# Design review: a minibinder for an Advenella cupin domain-containing protein

The target was a cupin domain-containing protein from Advenella.

Target sequence: MLRCVRVYTDSRGQVQAQEGTLKYDEAERGDFTTAQMSANKVFFRHTPAGLASAWHPDPNRQLVVTLKGHLAFETEAGQHFEIREGDVLFTEETGGKGHRWRMIGDEPWVRVYITLPQDAVVPFMEN

Starting binder: MEEFSDAAAYESPNILVLVRVAKDEDGDDIYKQVILMRIEDGEPTVLMTVDLDADDEIDVSFT

Here is the predicted structure of the unmutated complex.
């Protein structure tokens, strides 16, 4: 099971977070597959330790997979969650104040961004 | 007939990210994949496979 936090703009225009997972499906021949998703673009980012963001919504419907680091996130709605190595952030904000983050500890934040077509199906399962 | 070119885009004791380019017999790109794996006790588990068209962008620069 791959932990995933979904960050989205609700029907009132406020950014919320949902804890969940990305669903594993067994493929034919007994192979386990994670969600095989089409993407528009894949790129990596590195942020030196000790930084924090301003409030912002992410510009794309995307997955952000953390490869190294430890972060604290806060949403507009006042929700708090942490992101660590192996966690997936699924952002599909369509407005609002968004979220902010700060880095915890001395590690950099290394992550991969996977930008998604608007019609992509993400197999997110809320807890 | 496909041939694969795999390269590690990110590697640590716990996480491996491969970029795969599939090529035809003439050496032309057919499609690309990004394969994310977790390493636990020396055993890899595929976390996610991302499928891209041959002309889609993958930027592996960390600088």
């Amino acid at each position: 099971m791959l932990r995933c936090v979904r960050v989205y703009t609700d029907s009132r225009g406020q950014v919320q977070a949902q804890e969940g997972t990305l669903k594993y499906d067994e493929a034919e021949r007994g192979d386990f597959t994670t969600a095989q998703m089409s993407a528009n673009k894949v790129f990596f980012r590195h942020t030196p330790a000790g930084l924090a963001s301003a409030w912002h919504p992410d510009p794309n419907r995307q997955l952000v997979v953390t490869l190294k680091g430890h972060l604290a996130f806060e949403t507009e709605a006042g929700q708090h969650f942490e992101i660590r190595e192996g966690d997936v952030l699924f952002t599909e904000e369509t407005g609002g104040k968004g979220h902010r983050w700060r880095m915890i500890g001395d590690e950099p934040w290394v992550r991969v961004y996977i930008t998604l077509p608007q019609d992509a199906v993400v197999p997110f399962m809320e807890n | 007939m496909e041939e694969f070119s795999d390269a590690a885009a990110y590697e640590s004791p716990n996480i491996l990210v491969l970029v795969r380019v599939a090529k035809d017999e003439d050496g032309d790109d057919i499609y690309k994949q990004v394969i994310l794996m977790r390493i636990e006790d020396g055993e890899p588990t595929v976390l996610m496979t991302v499928d891209l068209d041959a002309d889609d962008e993958i930027d592996v620069s960390f600088t």

All structures and binding outcomes described here were computed predictions, not measurements.

## The hydrophobic face and the strand pairing

The first mutant combined Tyr10Gln and Leu36Glu. Binder Tyr10, in strand 1, had hydrogen-bonded to the backbone of target Leu67 and rested against Leu67 and Val110, while binder Leu36, in strand 3, had touched target Val65. Once both were in the sequence, predicted affinity was far lower, and the starting design remained the running best. No reliable bound arrangement emerged. Polar side chains probably suited this hydrophobic surface poorly, though neither substitution was tested alone.

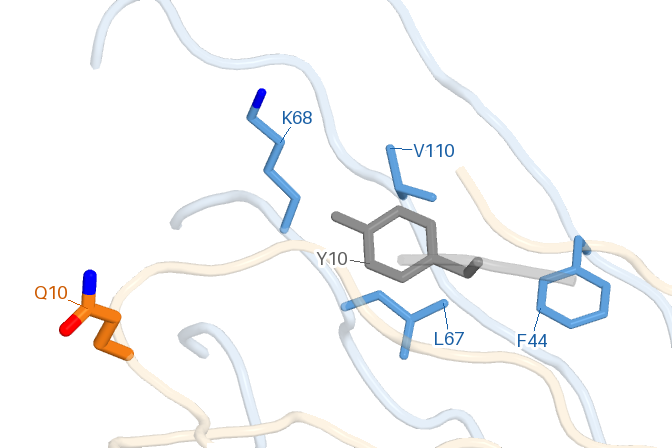
Tyr10Gln overlaid on the earlier design's pose, with the old side chain gray, the new one orange, and target Phe44, Leu67, Lys68 and Val110 blue. The close-ups each come from a single predicted structure, whose polar contacts are dashed; only those that persist from model to model count as bonds in the text.

Asp51Thr changed a strand 4 residue whose backbone had hydrogen-bonded to those of target Met37 and Ala39. With it in place, the target was predicted to be engaged far better, and this mutant became the running best. The backbone bonds persisted. Binder Ile15, Val50 and Leu52 gained contacts with target Leu67, Met37 and Ala39, respectively, while binder Met48 lost target Leu63. Threonine branches at its beta carbon and favors an extended backbone, so it plausibly steadied the paired strand.

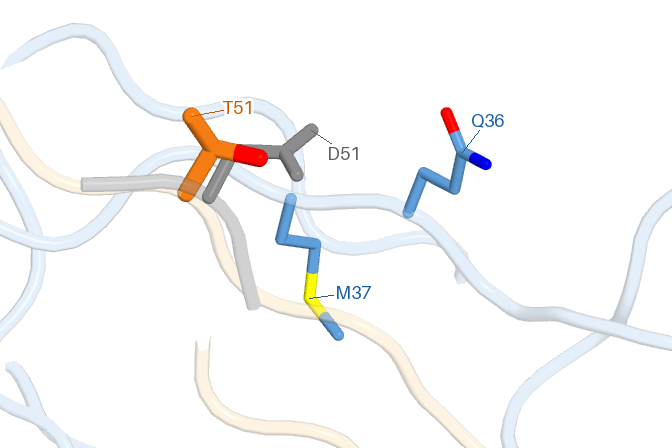
Asp51Thr beside target Gln36 and Met37.

Val50Ala came with Phe62Gln. Binder Val50, in strand 4, had touched target Met37, Ala39 and Ile114, and Phe62, in the binder's tail, had lain against target Phe44, Arg45, His46 and Val110. For this mutant, the modelled interface bound far worse than the running best's. The binder could not be placed with confidence. Both substitutions removed hydrophobic surface, but their shares of the loss could not be separated.

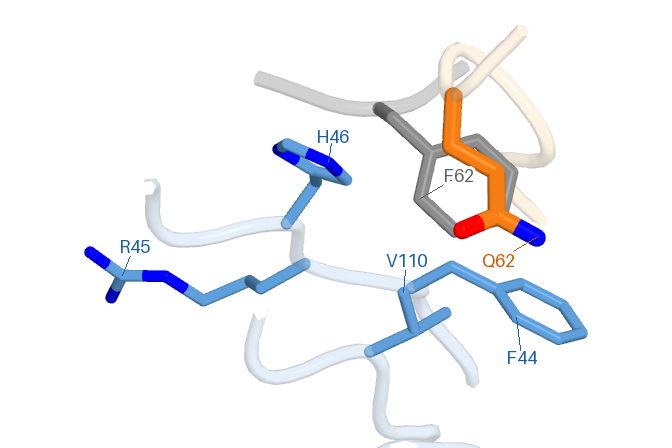
Phe62Gln with target Phe44, Arg45, His46 and Val110.

Leu47Val shortened a strand 4 residue that had touched target Leu2 and shared a backbone hydrogen bond with target Ala35. Computed binding came out stronger than for the running best, and the substitution was kept. Val47 still met target Leu2 but made its backbone bond to target Thr34. Binder Met48 gained target Leu63 and Val65, while binder Val46 lost target Thr33. A strand-favoring valine may have seated the neighboring methionine better.

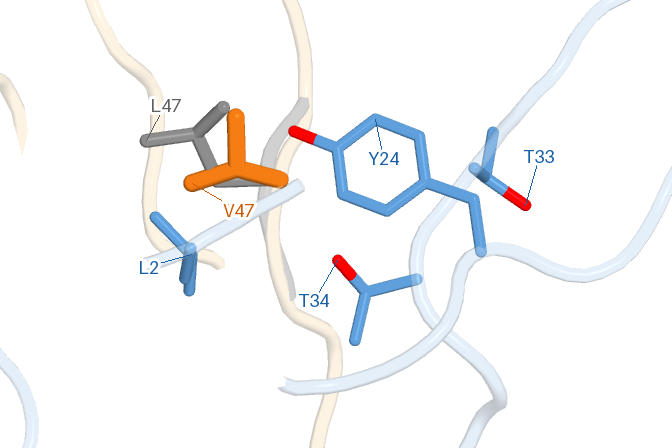
Leu47Val with target Leu2, Tyr24, Thr33 and Thr34.

Met48Leu was paired with Asp56Gly. Binder Met48 had reached target Leu2, Met37, Leu63 and Val65, and Asp56, in a binder loop, had touched target Asn40. Following these substitutions, the target was expected to be bound far worse than by the running best. No dependable complex was obtained. A shorter reach at 48, a more flexible loop, or both could have been responsible.

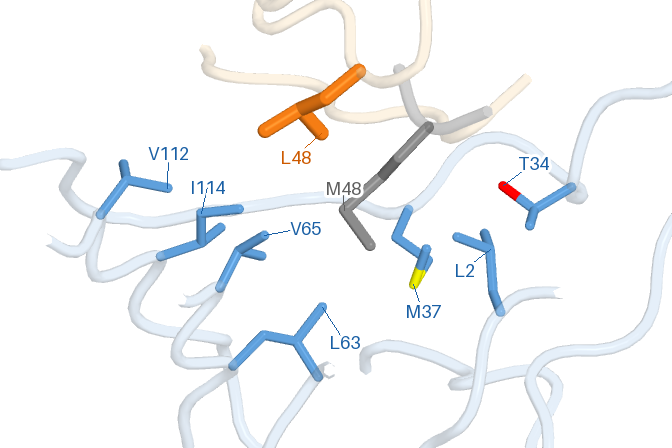
Met48Leu amid target Leu2, Met37, Leu63 and Val65.

## The binder's tail and central strands

Phe62Leu replaced the tail's aromatic ring, which had contacted target Phe44, His46 and Val110. According to the prediction, it made the binder about as good at holding the target as the running best, which stayed in place. Leu62 retained target Phe44 and His46 but not Val110, suggesting that the ring was dispensable.

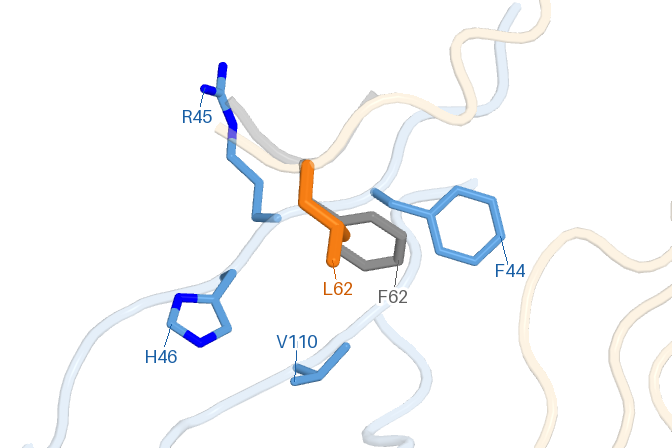
Phe62Leu with target Phe44, Arg45, His46 and Val110.

Val47Gly accompanied Asp59Tyr. Binder Val47 had met target Leu2 and Thr34, while Asp59, in strand 5, had paired with the backbone of target Val42 and Phe44 and touched Phe43. Once both were introduced, predicted affinity fell far below that of the running best. Gly47 only grazed target Tyr24 and Thr34, and Tyr59 kept just the bond to target Val42. Nearby binder contacts with target Leu2, Asn40 and Lys41 also vanished, so the pairing may have loosened at both ends.

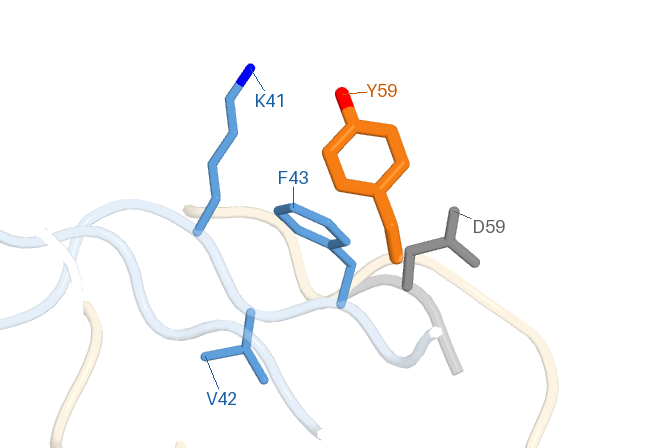
Asp59Tyr beside target Lys41, Val42 and Phe43.

Val34Leu was combined with Phe62Gln. Binder Val34, in strand 3, had touched target Val42, and binder Phe62 had rested on target Phe44, His46 and Val110. With this pair, modelled binding came out stronger, and both joined the running best. Leu34 reached target Val112 and Ile114 as well as Val42. Gln62 lay against target Arg45, and binder Val60 and Thr63 took up contact with target Phe44, though some packing elsewhere was lost. Fuller hydrophobic packing by leucine was a plausible cause, but the rearranged tail could also have contributed.

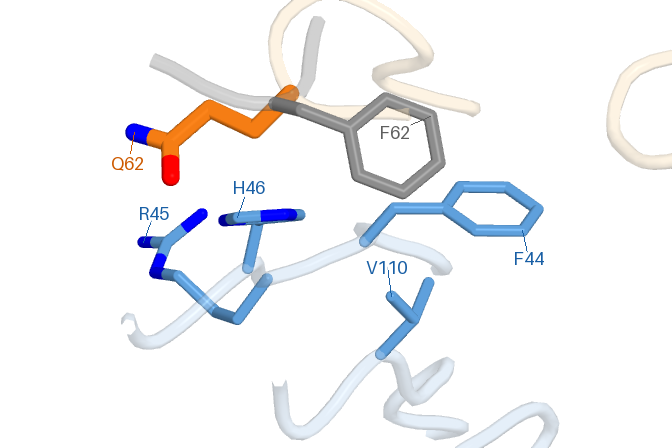
Phe62Gln near target Phe44, Arg45, His46 and Val110.

Val46Pro and Met48Leu both altered strand 4, where Val46 had only brushed target Thr34 and Met48 had contacted target Leu2, Met37 and Leu63. For this mutant, the interface was predicted to bind much like the running best's, and neither was kept. Pro46 stayed marginal, and Leu48 traded the methionine's partners for target Ala35. The contacts did not explain why that trade cost so little.

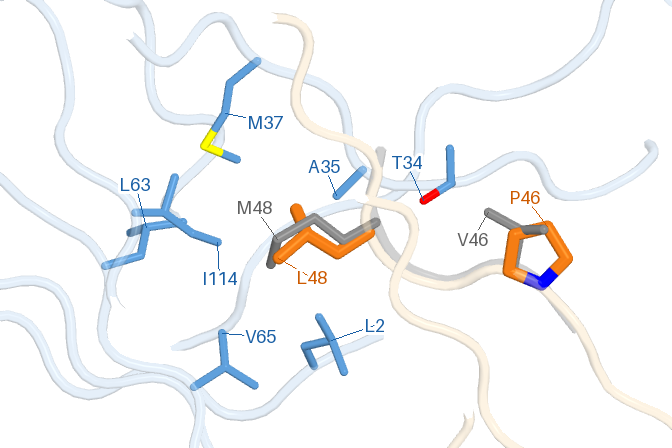
Met48Leu and Val46Pro with target Leu2, Thr34, Ala35, Met37 and Leu63.

## The chain ends and strand 2

Glu2Ile and Thr63Val changed opposite ends of the binder. Glu2 had made no lasting target contact, and Thr63 had touched target Phe44. Following both, the target was expected to be bound about as well as by the running best, which was retained. Ile2 found no steady partner, and Val63 stayed on target Phe44, probably because valine resembles threonine in shape. Binder Val50 gained target Met37, while binder Arg38 lost a hydrogen bond to target Tyr24.

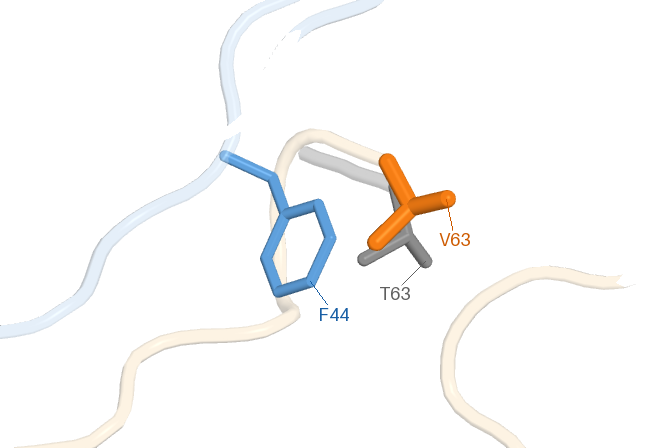
Thr63Val beside target Phe44.

Ile15Leu altered a strand 2 residue lying against target Leu67 and Glu85. According to the prediction, it left the binder no better or worse at holding the target, and it was not adopted. Leu15 kept both partners, so this site appeared to accept either hydrophobic shape.

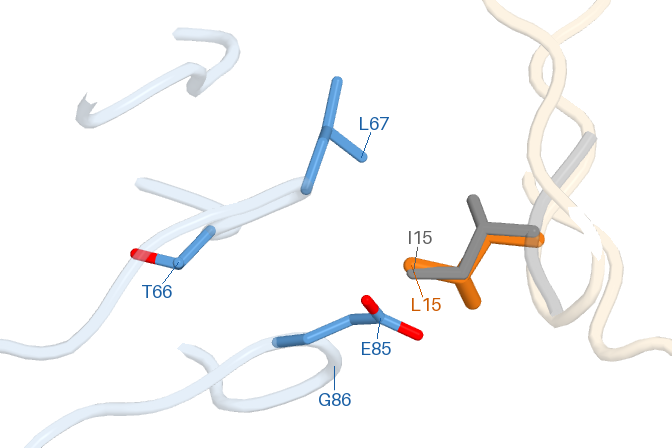
Ile15Leu with target Thr66, Leu67, Glu85 and Gly86.

## Strands 4 and 5 and the surrounding loops

Val50Pro was tried with Thr63Val. Binder Val50 had contacted target Ala39 and Ile114, and binder Thr63 had met target Phe44. Once both were in the sequence, predicted affinity was essentially unchanged, and the running best stood. Pro50 kept only target Ile114, and Val63 kept target Phe44. Binder Asp56 lost target Asn40 and binder Glu57 lost its backbone bond to target Val42, but a new backbone bond between binder Gln62 and target His46 may have compensated.

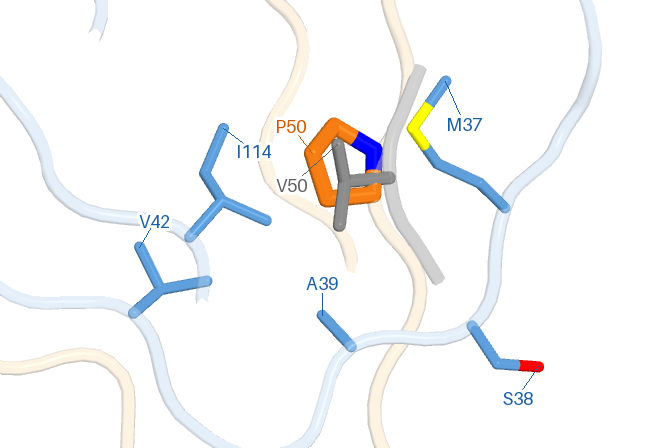
Val50Pro with target Met37, Ser38, Ala39, Val42 and Ile114.

Val50Pro was next joined by Pro13Asp, at a binder loop position without steady target contact. Val50, as before, had touched target Ala39 and Ile114. With these in place, the modelled target was engaged far worse than by the running best. No trustworthy placement was found. Since proline at 50 had been tolerated in other company, losing the loop's rigid proline or adding charge there may have mattered, alone or in combination.

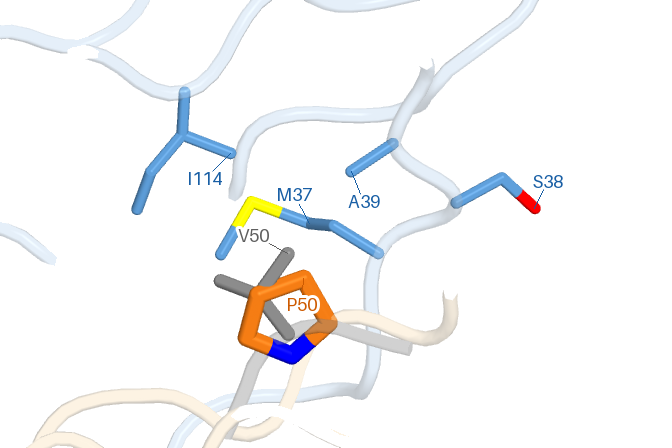
Val50Pro near target Met37, Ser38, Ala39 and Ile114.

Thr51Asn came with Ile58Val. Binder Thr51 had paired with the backbone of target Met37 and Ala39, and Ile58, in strand 5, had leaned on target Val42. For this mutant, the predicted interface bound far worse than the running best's. The binder's position was too uncertain to read contacts from, and either substitution could have disturbed the paired strands.

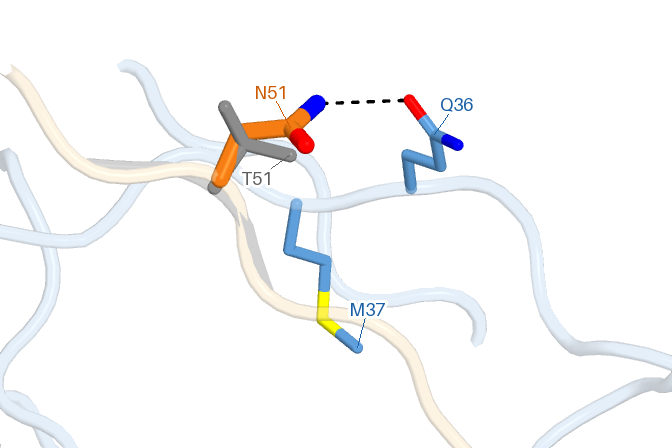
Thr51Asn beside target Gln36 and Met37.

Thr51Asn was then made alone, at the same pairing with target Met37 and Ala39. Computed binding came out far weaker than for the running best, so this substitution could have accounted for the previous result. Asn51 kept the backbone bonds and even added a hydrogen bond to target Gln36, while binder Leu34 lost target Val112 and binder Arg38 lost target Tyr24. Neutral asparagine and charged aspartate both trailed threonine, which pointed to beta branching and strand preference more than charge.

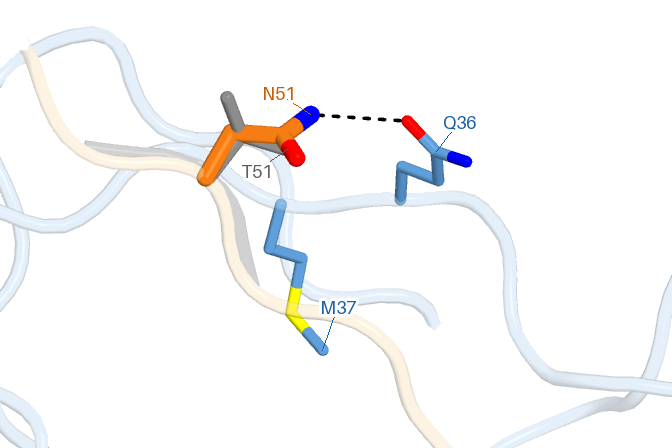
Thr51Asn with target Gln36 and Met37.

Thr63Val by itself changed the binder's terminal residue, which had touched target Phe44. Following it, the target was expected to be bound about as well as by the running best, and threonine was retained. Val63 met the same ring, implying that the hydroxyl contributed little.

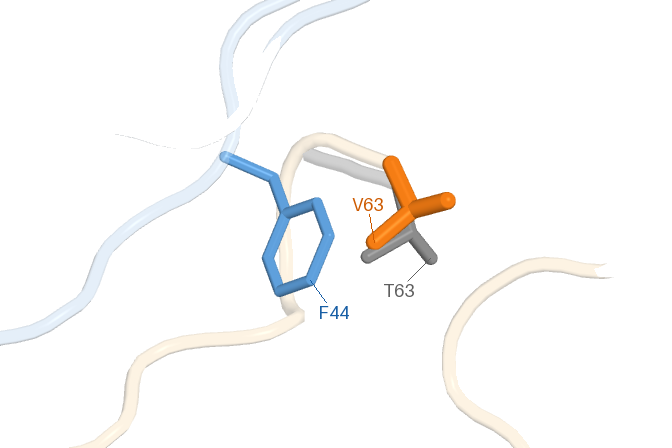
Thr63Val next to target Phe44.

Met48Val replaced the strand 4 side chain that had spanned target Leu2, Met37 and Leu63. According to the prediction, it made the binder far worse at holding the target, and methionine stayed. No convincing bound structure emerged. Valine was probably too short for this hydrophobic patch, whereas the longer leucine had been tolerated alongside Val46Pro, though not alongside Asp56Gly.

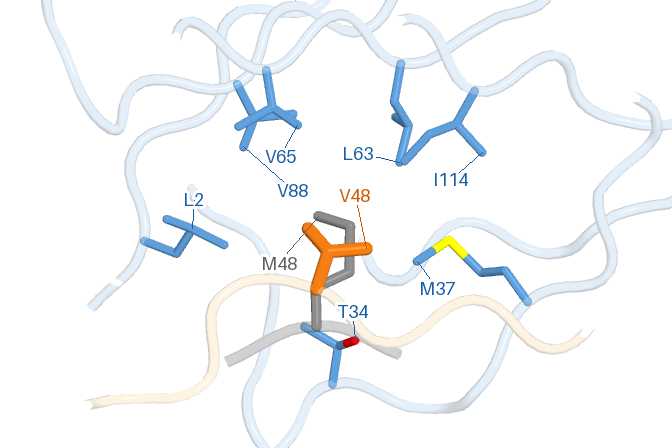
Met48Val amid target Leu2, Met37, Leu63, Val65, Val88 and Ile114.

Ile58Leu moved the branch point of a strand 5 side chain that had rested on target Val42. Once it was in the sequence, predicted affinity was lower than for the running best, and it was dropped. Leu58 still touched target Val42, and binder Glu57 gained target Lys41, so the contacts did not explain the decline. Leucine's weaker strand preference was one possibility.

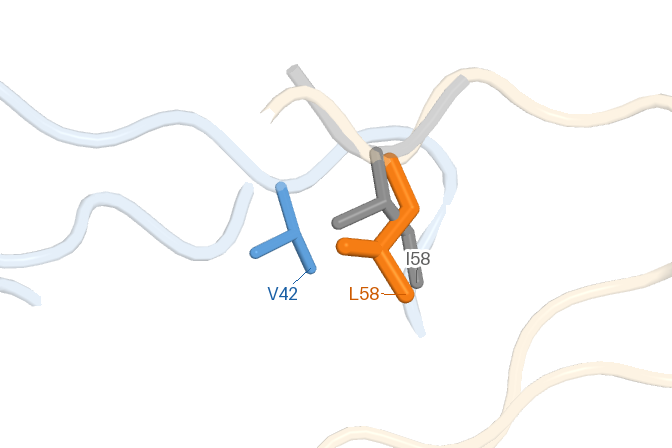
Ile58Leu beside target Val42.

## The whole interface

The overall best design carried Val34Leu, Leu47Val, Asp51Thr and Phe62Gln. It was predicted to bind far better than the starting design, with a confidently modelled interface.

Final binder: MEEFSDAAAYESPNILVLVRVAKDEDGDDIYKQLILMRIEDGEPTVVMTVTLDADDEIDVSQT

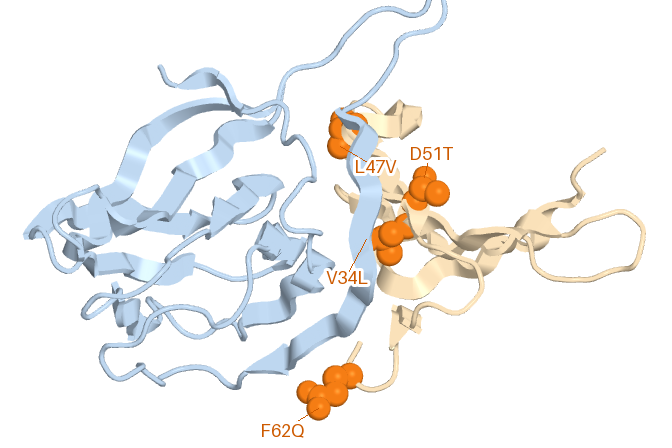
The final complex, with the target pale blue, the binder pale orange and the side chains that differ from the start as orange spheres.

The predictions favored a binder that paired its backbone with the target's, through binder positions 49 and 51 along target Met37 and Ala39, and positions 57 and 59 along target Val42 and Phe44. Beta-branched residues did best at several sites on these binder strands: threonine at 51 by a large margin over aspartate or asparagine, valine over leucine at 47, and isoleucine over leucine at 58.

Reach appeared to matter more at binder position 48, where methionine met target Leu2, Met37 and Leu63 and valine fared far worse. Leucine at 34, facing target Val42, Val112 and Ile114, was favored together with glutamine at 62. Binder positions 15 and 62 also accepted leucine, and 63 accepted valine.

The predictions disfavored Tyr10Gln with Leu36Glu, Val50Ala with Phe62Gln, Met48Leu with Asp56Gly, Val47Gly with Asp59Tyr, and Pro13Asp with Val50Pro. Although these pairs left individual causes unresolved, they argued for keeping the binder's contact face hydrophobic and avoiding glycine in or between its pairing strands.